The starting design was a 75-residue minibinder modelled against a Retrotrans gag domain-containing protein from Abeliophyllum distichum, whose sequence here may represent a single domain.

Target: MGARTRSTPKERLISIKQGRTETLRSYMDRFSKRIVEVDKISDDAALMAVLSGLRTRTRFWWSVHEDGPATYQDFLVRAKKHIGAEEATSDQENDRPDRKDSTKGKEKDLKN

Starting binder: NSSEEEGREIFRFMVREMRKLVESDIEDPEARKKLLKRLDNMKNIKDDGDRLRAYRKVNSKIVRVIRKERKKRAQ

The two are predicted to dock like this:
């Protein structure tokens, strides 16, 4: 909400950071949207920017910083694979009923 | 030239972030001193390809030092 209430011109690439609870897909969507608006940025600079905005010390962060992708396209391939794996796990979880913290909210159903 | 300025700003930002990582996570004063000096020397690089290559090398080294120190502390 707060970051999206801007009335100012386009956000700079270096300001696009993956949030503490933001998925890699959401970050990549925001970054990709902005990069097409930047006039003639080199692939090497784009790669440096997207790497610097990743949430640190995650599994993905360690992977791409220990053995860095050589090109922006290599990074996109790695990110796409990681996103696919995350969402495949989430799809399996979504087939199960949500276990919410409020177990008391279901007491009336149990008394039938 | 907005694209040249953006490349330079991106690189400057990345060097600053690597400095923060070195300062926060590396305890050995000699390793810190060496890595900070190397980061300072990178500021003169103007070509984005050379910047990326330098970044990848230094970042890999920083990550390896951090992991080595964490392994020692866990022992």
């Amino acid at each position: 909400m707060g970051a999206r209430t801007r009335s100012t011109p386009k956000e700079r690439l270096i300001s696009i950071k993956q949030g503490r609870t933001e998925t890699l897909r959401s970050y990549m969507d925001r970054f990709s949207k902005r990069i097409v608006e930047v006039d003639k940025i080199s692939d090497d600079a784009a790669l440096m920017a997207v790497l610097s905005g990743l949430r640190t010390r995650t599994r993905f962060w360690w992977s791409v910083h220990e053995d860095g992708p050589a090109t922006y396209q290599d990074f996109l391939v790695r990110a796409k694979k990681h996103i696919g794996a995350e969402e495949a796990t989430s799809d399996q979880e979504n087939d199960r009923p949500d276990r919410k913290d409020s177990t008391k909210g279901k007491e009336k159903d149990l008394k039938n | 030239n907005s694209s040249e300025e953006e490349g330079r700003e991106i690189f400057r930002f990345m060097v600053r972030e690597m400095r923060k990582l070195v300062e926060s996570d590396i305890e050995d004063p000699e390793a810190r001193k060496k890595l900070l000096k190397r980061l300072d020397n990178m500021k003169n690089i103007k070509d984005d390809g050379d910047r990326l290559r330098a970044y990848r090398k230094v970042n890999s080294k920083i990550v390896r030092v951090i992991r080595k120190e964490r392994k020692k502390r866990a022992q």

The binder lay against the target mainly through its first and third helices. From helix 1, I10, F13 and M14 covered a patch formed by target I14, K17, A45, M48, A49 and S52, while L21 met target W61 and D25 paired with target R57. Helix 3 ran from target S42, D44 and M48 to target W62, H65 and E66, also touching the adjoining loop.

All structures and outcomes were computed, so they describe predicted binding and not measurements. Each trial made one mutation in the parent, the best binder up to that point.

## Trial 1: R67->V

R67->V ranked far lower than the parent. The helix 3 arginine had formed a salt bridge with target E66, whereas the short, uncharged valine made no lasting contact. Binder D48, R51 and Y55 also lost interactions, suggesting that the charge pair helped seat the whole helix.

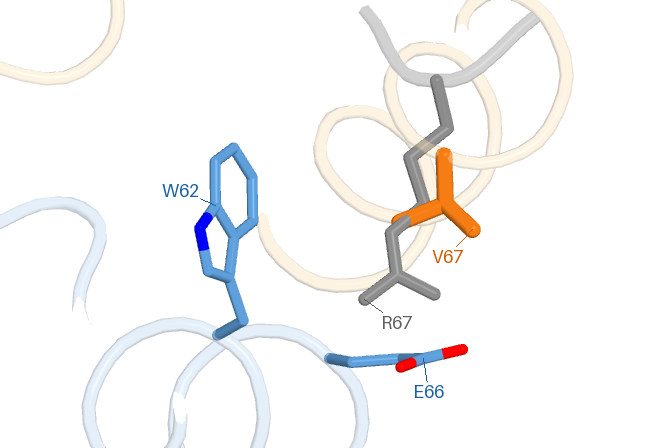
R67->V near target W62 and E66, with the old side chain in gray, the new one in orange and target residues in blue. The close-ups each come from a single predicted structure, whose polar contacts are dashed; the text goes by what most predictions agree on, which may be fewer bonds.

## Trial 2: V63->L

V63->L was predicted to be deleterious. Valine had nestled against target W62, H65 and E66, and leucine traded the E66 contact for target W61. Binder R56 and S60 each lost a hydrogen bond to the target backbone, so the longer side chain may have nudged helix 3 away.

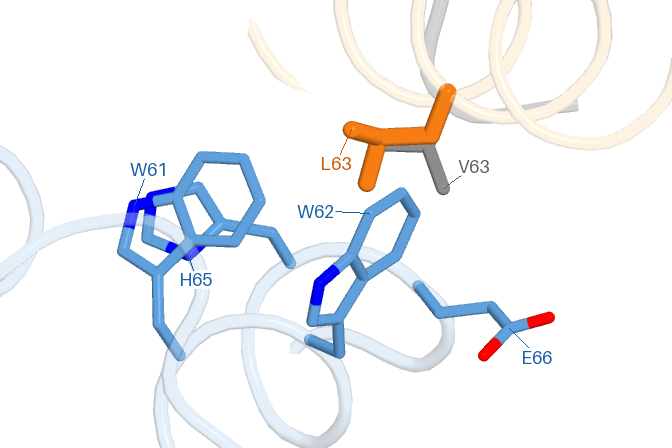
V63->L with target W61, W62, H65 and E66.

## Trial 3: D48->T

With D48->T, the design was expected to be a much weaker binder. Threonine rested against target D44 in place of the aspartate's hydrogen bond to target S42, and binder R51 and Y55 lost contacts too. Aspartate may suit this early part of helix 3 better than a branched, neutral residue.

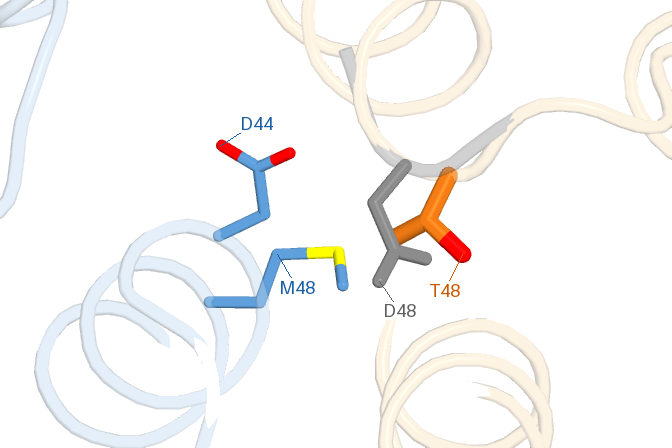
D48->T with target D44 and M48, the old binder overlaid on the new pose.

## Trial 4: N1->S

N1->S was predicted to be neutral. Neither residue engaged the target consistently, as is common at a loose chain end. Binder V63 gained a contact with target W61, but the parent was retained.

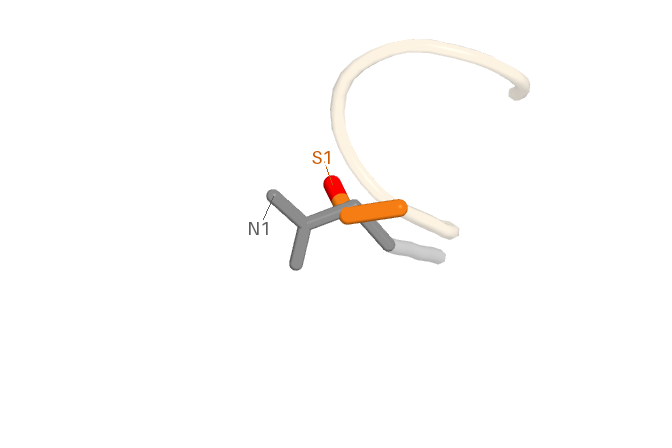
N1->S, with no target residue close enough to show.

## Trial 5: R56->Y

R56->Y ranked about level with the parent and was not kept. In helix 3, arginine had hydrogen-bonded to the backbone of target G68 and P69 and lain against P69 and A70. Tyrosine preserved the P69 bond and contacted target L51, G68 and P69. This loop apparently accepted either large side chain able to donate a hydrogen bond.

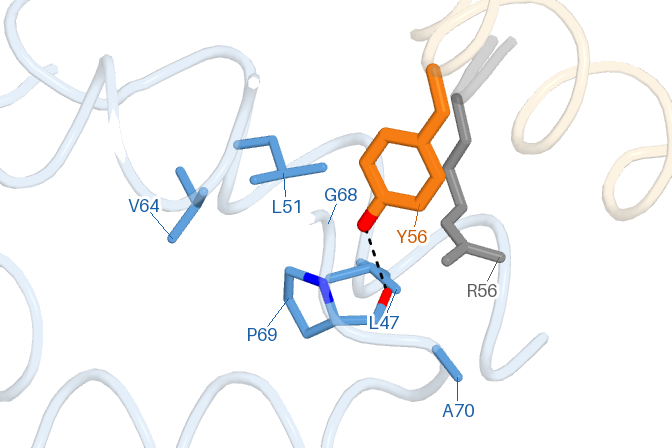
R56->Y with target L47, L51, V64, G68, P69 and A70.

## Trial 6: F13->M

The predicted effect of F13->M was neutral, and the parent stayed. The helix 1 phenylalanine had touched target I14, K17 and S52, while methionine reached only I14. The ring and its two additional contacts therefore seemed dispensable.

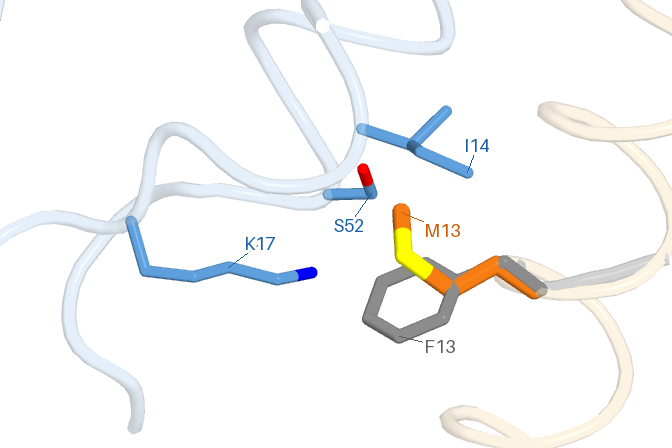
F13->M with target I14, K17 and S52, the old binder overlaid on the new pose.

## Trial 7: L21->Q

L21->Q gave what was expected to be a weaker binder. Leucine, late in helix 1, had leaned on target W61, but glutamine found no stable partner. Its polar amide was probably a poorer match for the tryptophan's nonpolar face.

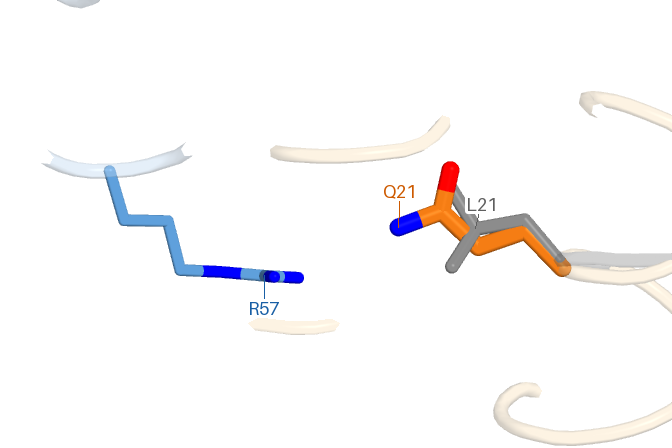
L21->Q with target R57, the old binder overlaid on the new pose.

## Trial 8: D25->W

D25->W was predicted to be strongly deleterious. The aspartate had made a salt bridge with target R57 at the end of helix 1. With tryptophan, the binder could not be placed reliably, so no new contacts could be assigned. Lost charge and added bulk may both have contributed.

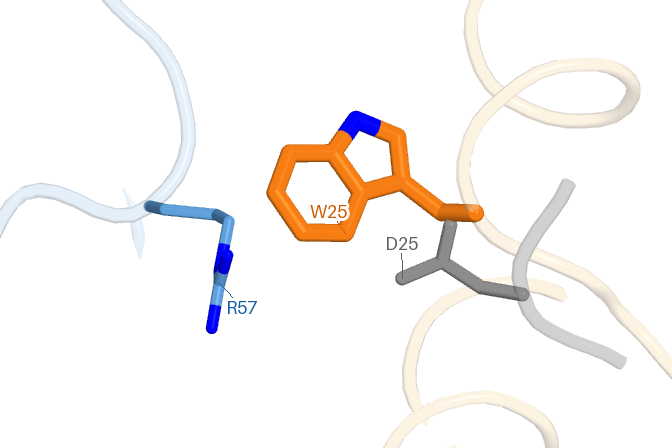
D25->W with target R57.

## Trial 9: F13->I

F13->I ranked higher and became the parent. Like methionine, isoleucine kept only the contact with target I14. Elsewhere, binder Y55 gained packing against target L51, and binder R64 formed a salt bridge with target E66. Since methionine had been neutral, removing the ring could not alone explain the gain. The compact, branched shape may have let both helices settle better.

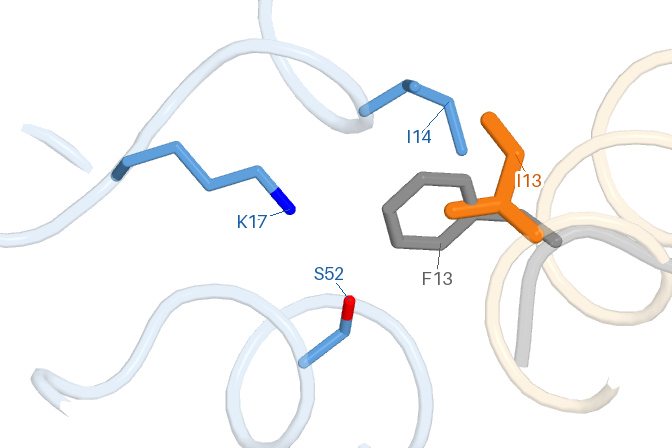
F13->I with target I14, K17 and S52.

## Trial 10: M14->F

After M14->F, the design ranked far lower. The helix 1 methionine had contacted target M48, and phenylalanine touched both M48 and S52. However, binder D48, R51 and Y55 lost their respective interactions with target S42, M48 and H65. A rigid ring probably crowded a space that flexible methionine could fit.

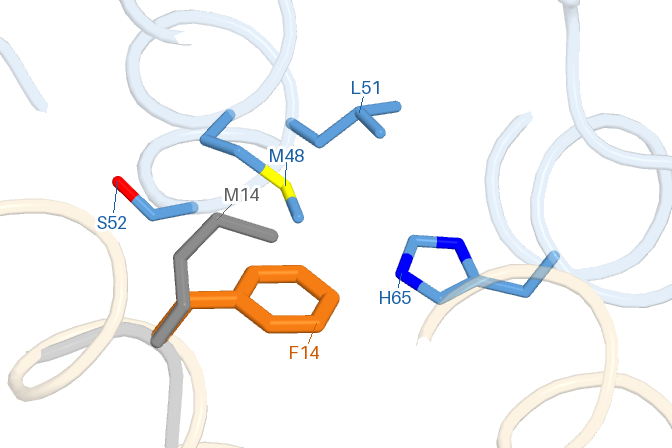
M14->F with target M48, L51, S52 and H65.

## Trial 11: L52->F

L52->F was expected to yield a much weaker binder. Both side chains sat against target D44, L47 and M48, yet binder D48, R51 and Y55 again lost interactions along helix 3. The larger residue may have wedged the helix outward without reaching any new partner.

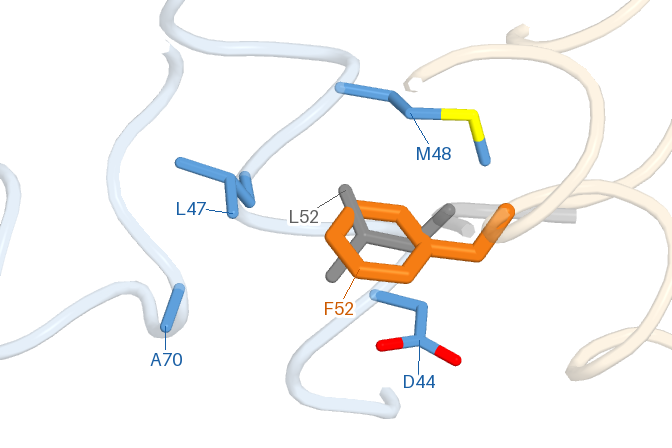
L52->F with target D44, L47, M48 and A70.

## Trial 12: R51->P

The prediction for R51->P was strongly deleterious. Arginine had lain along target M48, whereas proline made no persistent contact and the binder changed position. Binder I10 lost target M48 and A49, and binder L21 lost target W61. Proline lacks a backbone amide hydrogen and likely distorted helix 3.

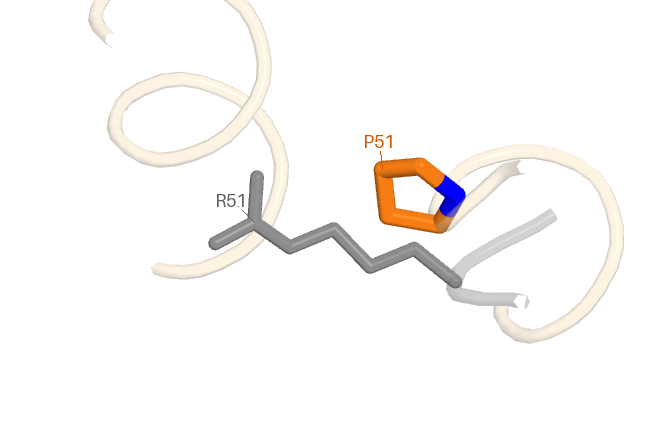
R51->P, the old binder overlaid on the new pose, with no target residue close enough to show.

## Trial 13: R70->D

R70->D ranked far below the parent. The arginine, late in helix 3, had rested on target W62, and aspartate instead formed a salt bridge with target R57. Binder Y55, R56 and S60 lost contacts as well. A long side chain covering the tryptophan appeared to be worth more than the new charge pair.

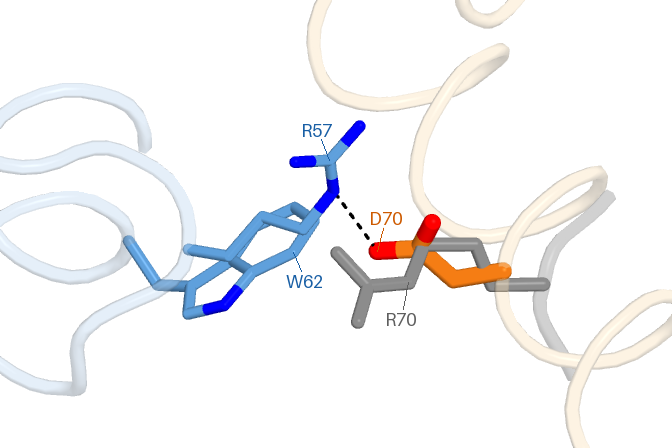
R70->D with target R57 and W62, the old binder overlaid on the new pose.

## Trial 14: G49->S

G49->S left the ranking essentially unchanged and was not carried forward. Glycine and serine each only grazed target D44, suggesting room for a small side chain here in helix 3. The salt bridge between binder R64 and target E66 disappeared without evident cost.

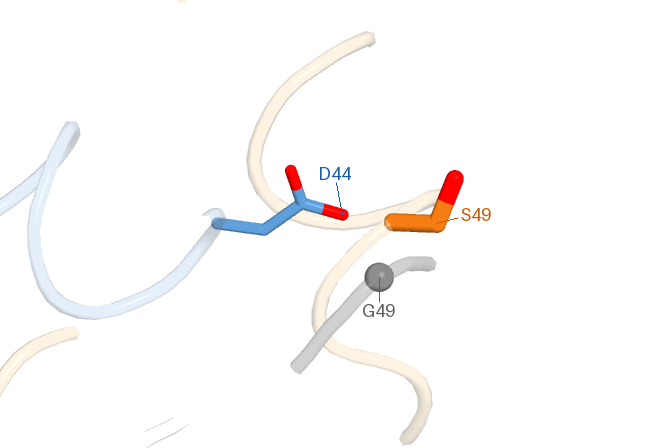
G49->S with target D44.

## Trial 15: G7->Q

G7->Q was predicted to be deleterious. Glycine, early in helix 1, had only brushed target A45, and glutamine pressed against it. Binder D48, R51 and Y55 lost contacts, consistent with too little room for a long side chain at this close approach.

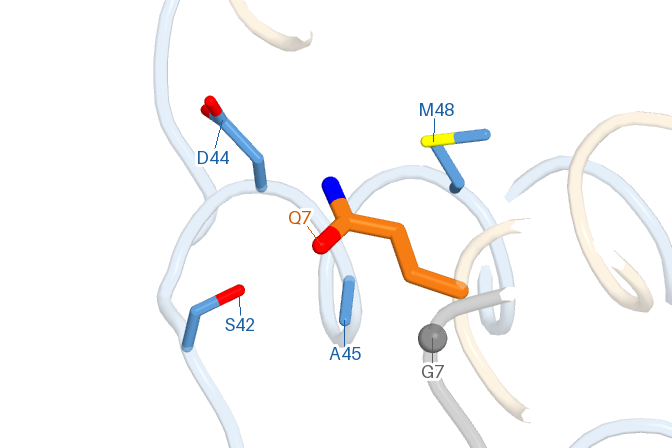
G7->Q with target S42, D44, A45 and M48.

## Trial 16: L21->K

A much weaker binder was expected from L21->K. Lysine gave up the leucine's contact with target W61 and made only slight contact with target T56. The binder shifted, and its D25 no longer paired with target R57. As with glutamine, lost nonpolar packing was a likely cause, perhaps compounded by a positive charge near that arginine.

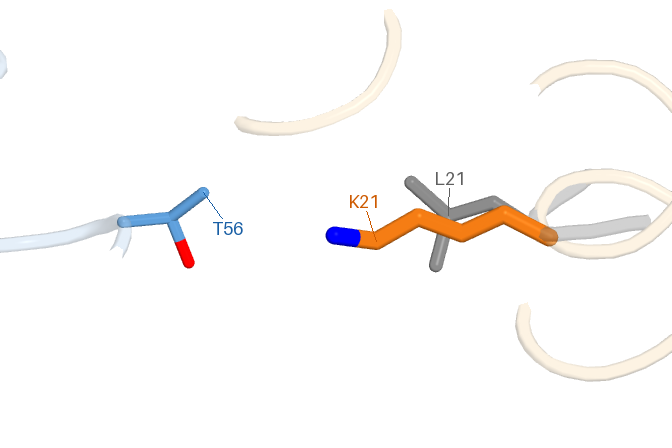
L21->K with target T56, the old binder overlaid on the new pose.

## Trial 17: D25->N

D25->N ranked far lower. Asparagine still reached target R57, but through a hydrogen bond instead of a salt bridge, and binder R56, S60 and R64 lost contacts. Because the two residues are nearly the same size, this result, together with the tryptophan variant, pointed to a need for negative charge.

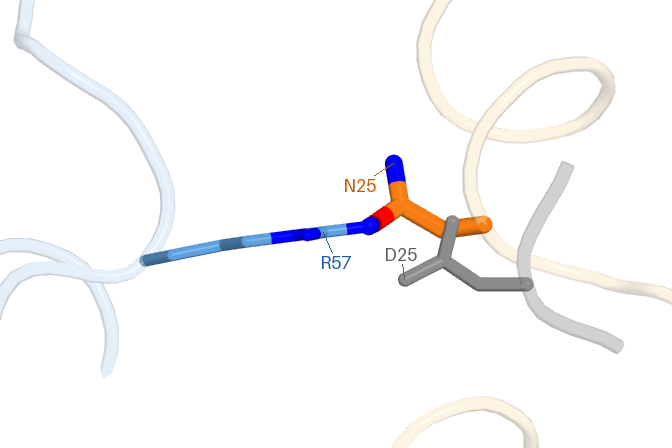
D25->N with target R57.

## Trial 18: S3->D

S3->D was predicted to be beneficial and joined F13->I in the parent. Serine, in the N-terminal loop, had skimmed target K40 and I41, while aspartate made no regular contact. Binder E6, F11 and M14 gained packing against target K10, M48 and L51, respectively, although binder D48, Y55 and R56 each lost an interaction. The contacts gave no clear explanation, but an acidic residue just ahead of helix 1 may have stabilized its first turn.

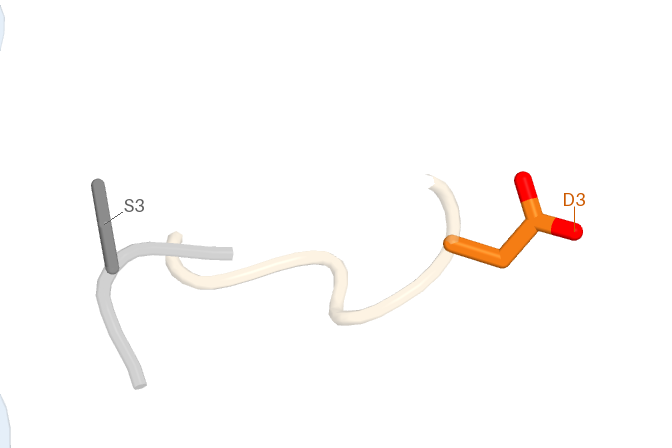
S3->D, the old binder overlaid on the new pose, with no target residue close enough to show.

## Trial 19: L52->F

L52->F, now made in the parent carrying D3, ranked far lower. Phenylalanine again shared leucine's partners, target D44, L47 and M48, while binder M14, L21 and D48 lost packing. The same outcome in two parents supported a size limit at this position.

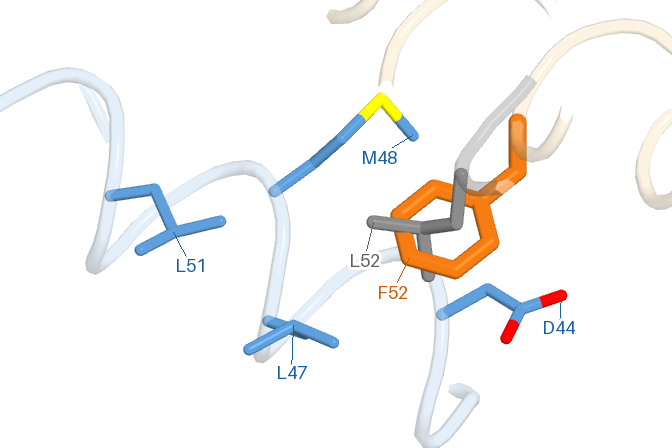
L52->F with target D44, L47, M48 and L51.

## The final design

The best design carried F13->I and S3->D. It ranked higher than the starting design, and its interface was predicted with confidence.

Final binder: NSDEEEGREIFRIMVREMRKLVESDIEDPEARKKLLKRLDNMKNIKDDGDRLRAYRKVNSKIVRVIRKERKKRAQ

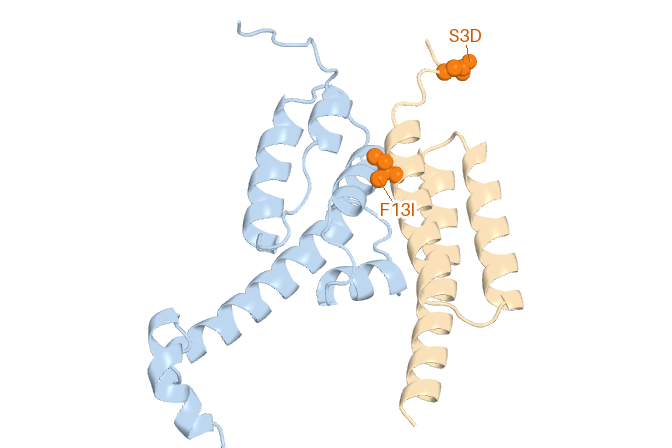
The final complex, with the target in pale blue, the binder in pale orange and the side chains that differ from the start as orange spheres.

## What the target wants

The predictions favored moderately sized nonpolar side chains around target M48 and I14: methionine at binder position 14, leucine at 52 and isoleucine at 13. Binder I10 and Y55 also lined the interface but were not varied. Around target W61 and W62, the preferred binder residues were leucine at 21, valine at 63 and arginine at 70. Two salt bridges appeared important, joining binder D25 to target R57 and binder R67 to target E66. Aspartate was also favored at binder positions 3 and 48, while positions 1, 49 and 56 tolerated the changes tried.

The predictions argued against added bulk at binder positions 7, 14, 52 and 63, polar residues at 21, proline at 51, aspartate at 70 and loss of charge at 25, 48 or 67. A new local contact was not enough when it came at the expense of the fit along both helices.